# Editing a minibinder against DnrO

The target is the DnrO protein from Rhodocyclales.

Target sequence: MRPNLVAMSAVAAFAFTTMAASAMPAGSSELPANNGSAATEAARGWKTDQRVRSGIDAIRGAIDAVRSTPPDAAQLESLGHRIESRVSLLLALCTDRTAAERHLRMLLAEMADGTDLMRHAAKVEARRMGLLKVVQALNLYGVLFQHPGWRALDETIDLPAP

Starting binder: MLTEEEKRKRVKSLAKALIRANKIYQKYLKGEVDPSSEELAEVLEQLGMDPSEAEEDALELFYAISAKVRELVKETYES

Structure prediction before any mutation:
């Protein structure tokens, strides 16, 4: 069974007429504002606080500075520590219960899980998986939030082959 | 008991599944042509996840996939 976003949009438009008054779930408030059509990243996304943008930029800057391919275990541990420190500061900024901050907290939690692997996993392959999780959370942030100058990180991080 | 080579191969396969899931989810969030549910179902099946659990919030689904991948990596090295 395939969910088809286009078909759901057409059905939702008709169902919207019949159901708009009563049981609209928080779904429209659970995702960034969008008029229900495919939109560019610039037209979509929650606005961001400058302190949040600065913290995210520091995380991606730390990742971008690592040029070893692939990074070794010591590099991953050091990077994981730097990212974890920034994630902790960013989580302290998330004091609201808005949909935007809930999603940001979920992405930051994903990054924290990644840094835990980077710092503590015994095998370098598991540490690199931690970095992949951080990179993927950052790229989702870039889709969900308006971040001027955002450029996606390369998700083709080459994990060690067997 | 898996050999070290088999463990690394499994971890690489898990990383590929996570990359694929994230790409599908990014397209969904952007409102692009929805990726085939077969692609998502393949990822969930590969990970041993119940597709009925995928009816929740889309970001929570990605998080669940990511957490499952971490769990499977841990099991690969600990069991």
């Amino acid at each position: 069974m395939r969910p088809n976003l286009v078909a759901m949009s057409a059905v939702a438009a008709f169902a919207f007429t019949t159901m708009a008054a009563s049981a609209m779930p928080a779904g429209s408030s659970e995702l960034p504002a969008n008029n229900g059509s495919a939109a560019t990243e610039a037209a979509r996304g929650w606005k961001t606080d400058q302190r949040v943008r600065s913290g995210i930029d520091a995380i991606r800057g730390a990742i971008d500075a690592v040029r070893s391919t692939p990074p070794d275990a010591a590099q991953l541990e050091s990077l994981g520590h730097r990212i974890e420190s920034r994630v902790s500061l960013l989580l302290a900024l998330c004091t609201d219960r808005t949909a935007a901050e809930r999603h940001l907290r979920m992405l930051l939690a994903e990054m924290a899980d990644g840094t835990d692997l980077m710092r503590h996993a015994a095998k370098v392959e598991a540490r690199r998986m931690g970095l992949l999780k951080v990179v993927q959370a950052l790229n989702l942030y870039g889709v969900l939030f308006q971040h001027p100058g955002w450029r996606a990180l390369d998700e083709t991080i080459d994990l060690p082959a067997p | 008991m898996l050999t070290e080579e088999e463990k690394r191969k499994r971890v690489k396969s898990l990383a590929k599944a996570l990359i694929r899931a994230n790409k599908i989810y990014q397209k969904y969030l952007k409102g692009e042509v929805d990726p085939s549910s077969e692609e998502l179902a393949e990822v969930l099946e590969q990970l041993g996840m119940d597709p009925s659990e995928a009816e929740e919030d889309a970001l929570e689904l990605f998080y669940a996939i990511s957490a499952k991948v971490r769990e499977l990596v841990k099991e690969t090295y600990e069991s």

All structures and outcomes here are a model's predictions, plausible but never checked by measurement.

## R8E + S66T + Y77F

The model suggested that R8E + S66T + Y77F left affinity far below that of the starting design, which was retained. Originally, Arg8 lay against the target's Glu125 and Pro162, Ser66 hydrogen-bonded to its Glu110 and Lys133, and Tyr77 rested on its Lys123. The variant could not be placed reliably. Glutamate might have repelled Glu125, or threonine's extra methyl might have crowded the hydrogen bonds.

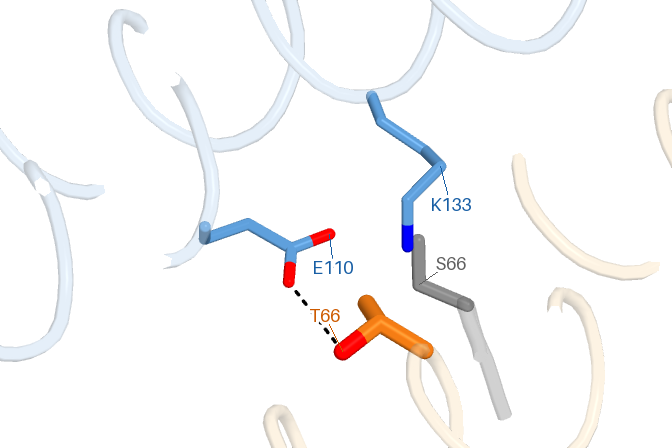
S66T beside the target's Glu110 and Lys133, with the old side chain gray, the new one orange and target residues blue. In every panel, a dashed line is a polar contact in that particular model; the text follows the consensus of the predictions, so the two can differ.

## A15V + I19F + A64D

After A15V + I19F + A64D, the predicted interface was much less stable, and the edits were dropped. Ala15 had fitted against the target's Met129 and Leu159, and Ile19 against its Leu132, while Ala64 had no lasting contact. No convincing complex emerged, perhaps because the larger side chains overfilled that hydrophobic patch.

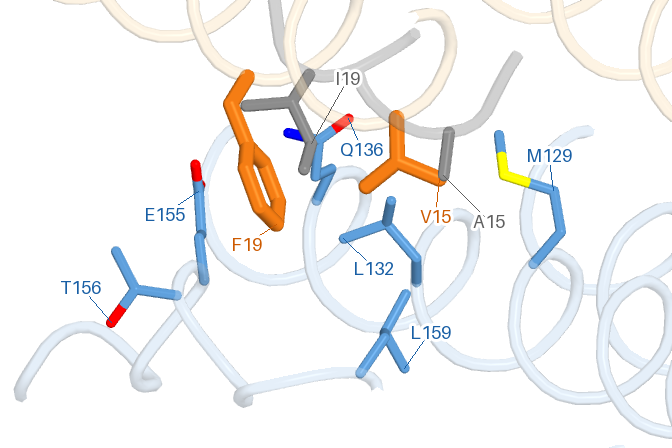
I19F and A15V with the target's Met129, Leu132 and Leu159.

## E60W + A67Q

Versus the starting design, E60W + A67Q was probably the weaker binder and was set aside. Trp60 leaned on the target's Met106, as glutamate had. Ala67 had grazed the target's Lys133, and glutamine added only glancing contact with Glu110 and Asp113. The binder shifted, but these contacts did not explain the decline.

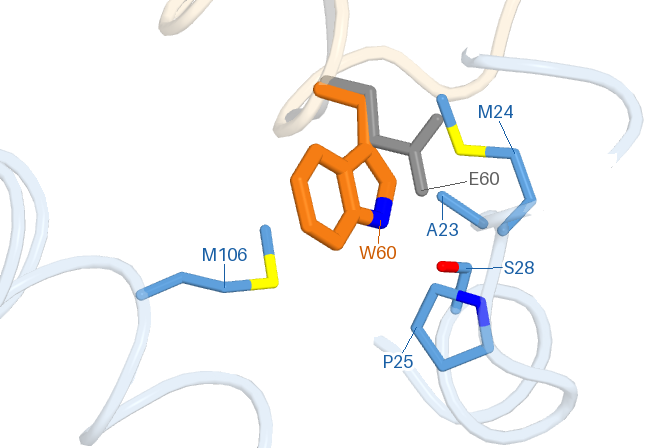
E60W near the target's Met106, with the old binder overlaid on the new pose.

## R8Y + N22D

With R8Y + N22D, the binder likely ranked far below the starting design, which stayed in place. Arg8 had contacted the target's Glu125 and Pro162, and Asn22 its Gln136, but the variant had no dependable pose. A rigid ring may have fitted poorly at position 8, or Asp22 may have repelled the target's nearby Glu155.

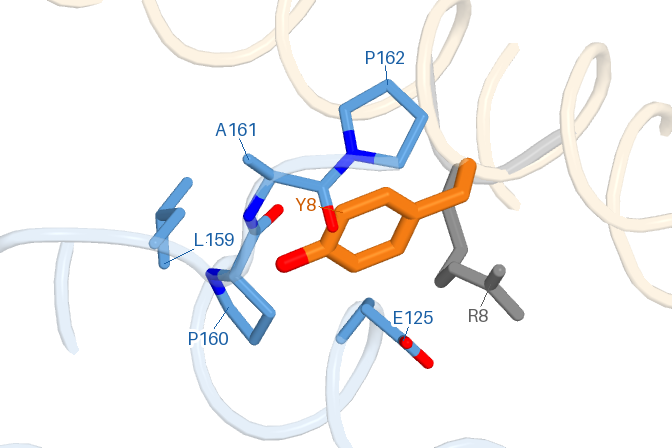
R8Y near the target's Glu125 and Pro162, with the variant overlaid on the earlier pose.

## Y63L + A64E

The model suggested that Y63L + A64E raised affinity, making this the best design so far. Tyr63 had rested on the target's Glu110, whereas leucine also reached Met106, a natural hydrophobic partner. Position 64 went from no lasting contact to brushing the target's Met8. As the binder shifted, Leu59 met the target's Leu107, and Arg70 hydrogen-bonded to the backbone of its Asp113. The smaller leucine may have let this helix settle better.

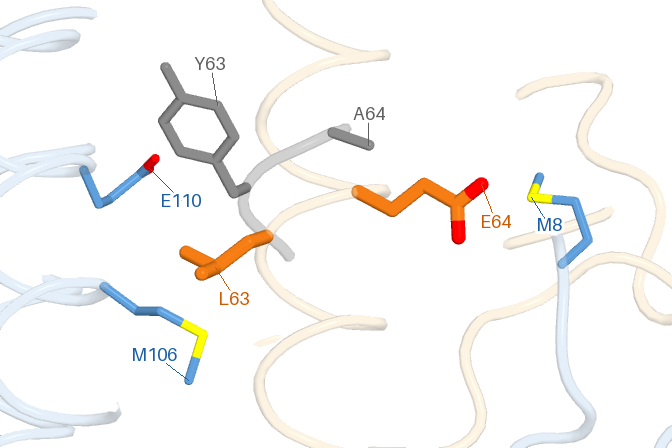
Y63L and A64E with the target's Met8, Met106 and Glu110.

## L18F + Y25M + E53K

The interface after L18F + Y25M + E53K was plausibly more stable, so these edits were carried forward too. Phe18 kept leucine's packing against the target's Leu132 and Gln136 and added Lys133, whose long carbon chain can support a ring. A backbone hydrogen bond to Gln136 disappeared, Met25 gave up tyrosine's contact with the target's Leu140, and position 53 stayed off the interface.

In the adjusted pose, Asn22 hydrogen-bonded to the target's Glu155, and Phe62 gained its Glu110 and Ala137. Broader packing could explain the improvement, though no edit was tested alone.

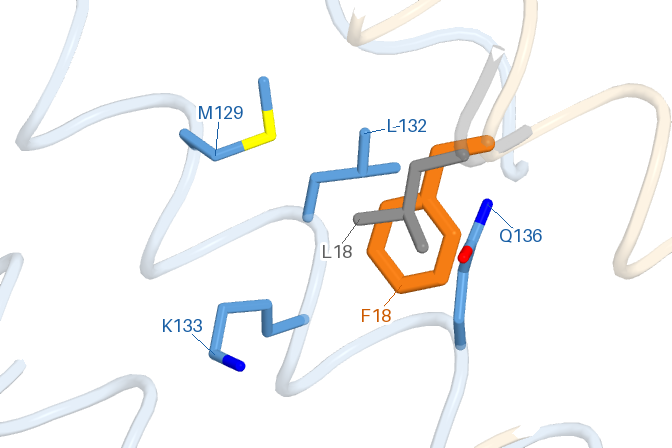
L18F among the target's Leu132, Lys133 and Gln136.

## R8F + Q26N + L29F

Versus the best design so far, R8F + Q26N + L29F was probably a much weaker binder and was discarded. Arg8 had touched the target's Glu125, Gln26 had hydrogen-bonded to its Glu155, and Leu29 had nestled against its Val143 and Leu144. The model found no trustworthy arrangement for the variant. Asparagine may have been too short, or either ring too bulky.

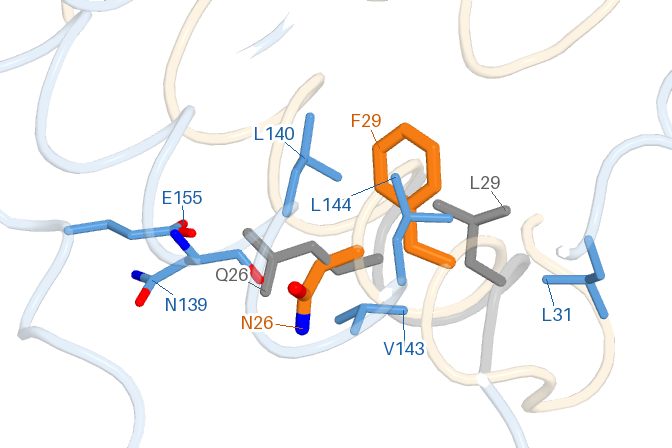
L29F and Q26N near the target's Val143, Leu144 and Glu155, with the variant overlaid on the earlier pose.

## V11K + L59R

With V11K + L59R, the binder likely ranked far below the best design so far, and neither edit was kept. It adopted a different pose, in which Lys11 lacked valine's contact with the target's Glu125. Leu59 had sat against the target's His103, Met106 and Leu107. Arginine retained only Met106 and approached the target's Arg102, where like charges may have repelled.

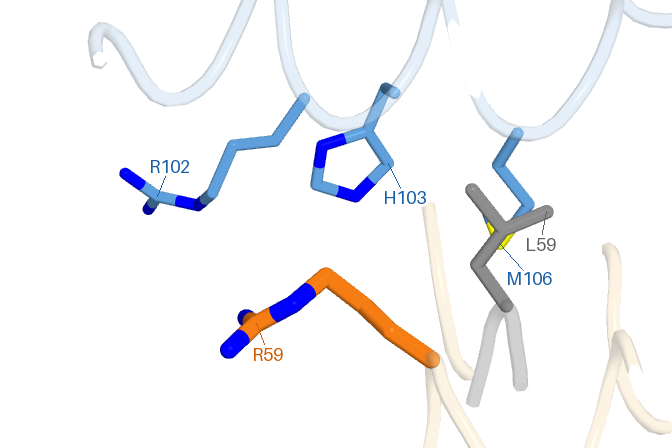
L59R near the target's Arg102, His103 and Met106, with the old binder overlaid on the new pose.

## N22Q + L29I + L59E

The model suggested that N22Q + L29I + L59E left affinity about where it was, so the edits were not adopted. Gln22 stayed against the target's Gln136, but positions 22 and 26 lost their hydrogen bonds to its Glu155. Ile29 exchanged the target's Val143 and Leu144 for Leu140. Glu59 kept the target's His103 and Met106 while losing Leu107, hinting that this position tolerated negative charge better than positive.

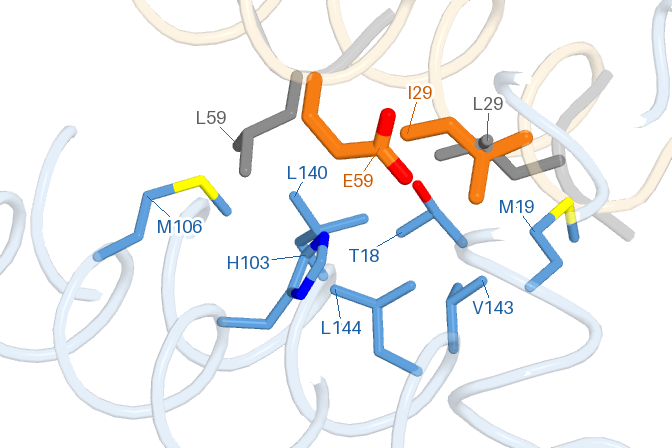
L59E and L29I near the target's His103, Met106 and Leu140, with the old binder overlaid on the new pose.

## N22G + Y28L

The interface after N22G + Y28L was plausibly more stable, and this became the best design so far. Glycine gave up asparagine's hydrogen bond to the target's Glu155 and only skimmed its Gln136. Position 28 had no lasting target contact before or after.

The binder shifted, restoring Phe18's backbone hydrogen bond to the target's Gln136 and bringing Ile19 against its Thr156, although Phe62 lost Ala137. Glycine usually destabilizes helices, but here it may have made room for a closer fit.

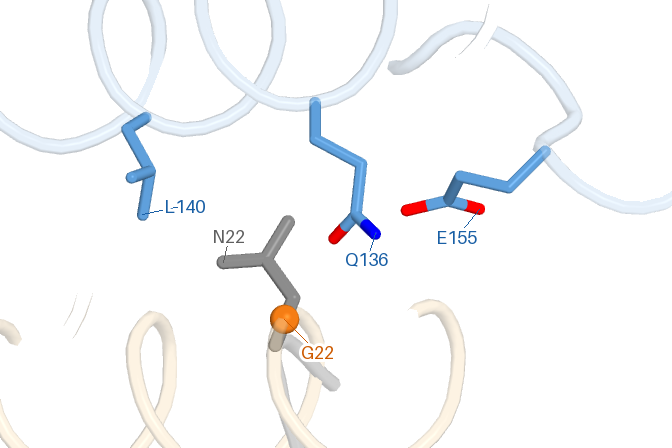
N22G with the target's Gln136, Leu140 and Glu155.

## K12H + K30M

Versus the best design so far, K12H + K30M was probably an equally good binder and did not replace it. Lys12 had only brushed the target's tail, whereas histidine settled against Leu159 and Pro162 and hydrogen-bonded to Pro160's backbone. Met30 kept lysine's contact with the target's Val143 and added a backbone hydrogen bond to its Arg44. Losses may have offset these gains: Ile19 left the target's Thr156 and Leu159, and Gln26 lost its bond to Glu155.

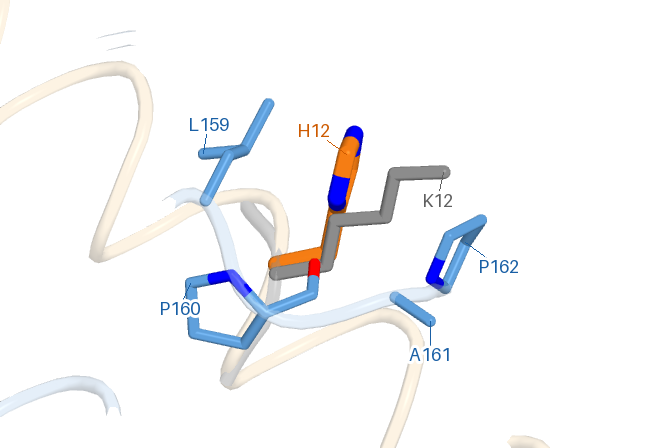
K12H beside the target's Leu159, Pro160 and Pro162, with the old binder overlaid on the new pose.

## A15D + F18N + L63A

With A15D + F18N + L63A, the binder likely ranked below the best design so far, which was retained. Asp15 pressed a charge against the target's Met129, which alanine had only grazed. Asn18 kept the target's Leu132 and the backbone bond to Gln136, but lost the ring's packing against Lys133 and Gln136. Ala63 lost the target's Met106 and scarcely reached Glu110. Reduced hydrophobic contact was a plausible cause.

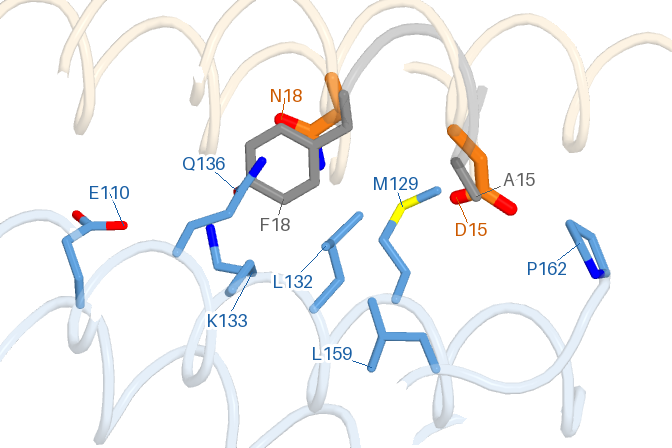
F18N and A15D with the target's Met129, Leu132, Lys133 and Gln136.

## F18D + R70L

The model suggested that F18D + R70L lowered affinity sharply, and both edits were dropped. Asp18 traded the ring's packing for a salt bridge to the target's Lys133 and another hydrogen bond to its Gln136. Leu70 touched the target's Leu117 and Lys133, but forfeited arginine's salt bridges to Asp113 and Asp116 and its bond to Asp113's backbone. The new polar contacts apparently could not repay those losses.

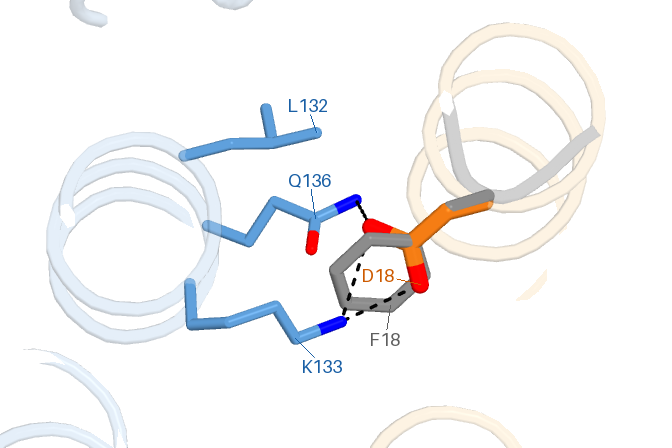
F18D with the target's Leu132, Lys133 and Gln136, with the old binder overlaid on the new pose.

## R8M + A67I

The interface after R8M + A67I was plausibly as stable as before, so the best design so far stood. Met8 lay against the target's Glu125 as arginine had, while Ile67 lost alanine's faint contact with its Lys133. Position 8 thus seemed not to need a positive charge, and a long, flexible side chain may have sufficed.

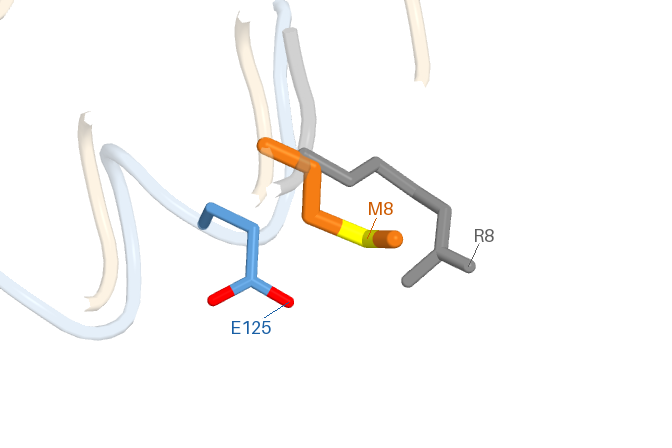
R8M beside the target's Glu125.

## F18M + Q26H + F62V

Versus the best design so far, F18M + Q26H + F62V was probably a far weaker binder and was not kept. Phe18 and Phe62 had both flanked the target's Gln136, with Phe62 also covering its Glu110 and Leu140, while Gln26 had bonded to its Glu155. No reliable pose remained, possibly because removing both rings hollowed out the interface.

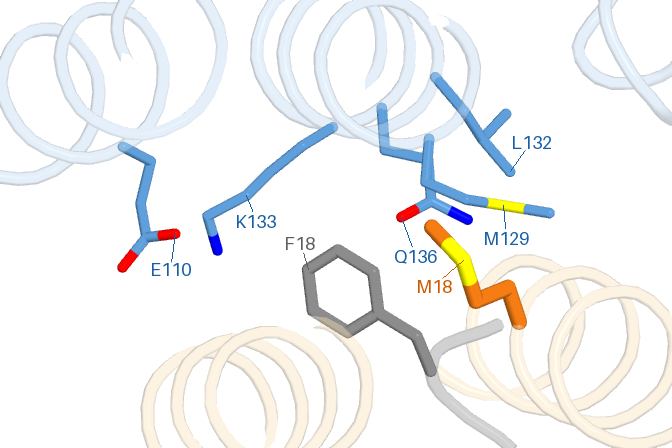
F18M among the target's Met129, Leu132, Lys133 and Gln136.

## The final design

The best design overall carried L18F + N22G + Y25M + Y28L + E53K + Y63L + A64E. It was predicted to bind far better than the starting design, with a confidently modelled interface.

Final sequence: MLTEEEKRKRVKSLAKAFIRAGKIMQKLLKGEVDPSSEELAEVLEQLGMDPSKAEEDALELFLEISAKVRELVKETYES

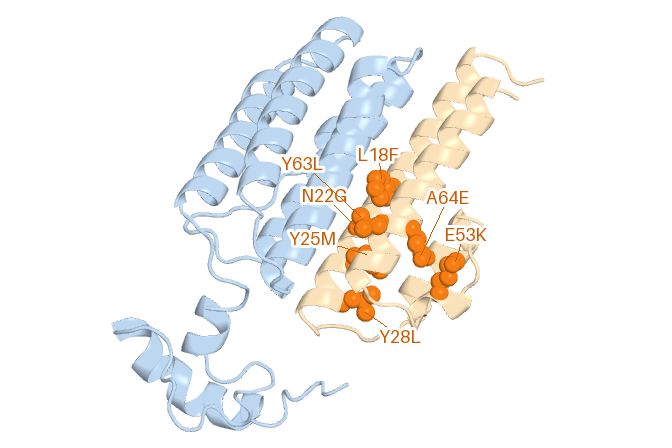
The final complex, with the target pale blue, the binder pale orange and side chains that differ from the start as orange spheres.

## What DnrO wants from a binder

The predictions favored hydrophobic packing from the binder's first and fourth helices: Phe18 against the target's Leu132, Lys133 and Gln136, Ile19 against its Leu132 and Leu159, Phe62 against its Leu140, and Leu59 and Leu63 against its Met106. The binder's Leu29, Val69 and Val73 extended this surface.

The favored designs also kept polar anchors, with Ser66 bonding to the target's Glu110 and Lys133, Arg70 to its Asp113 and Asp116, and Gln26 to its Glu155. Small residues appeared to suit binder positions 15 and 22, and a flexible one position 8.

The predictions argued against rings or glutamate at binder position 8, arginine at 59, small polar residues at 18, and removing Arg70 or Phe62. Because edits always came in groups, these preferences remain inferences.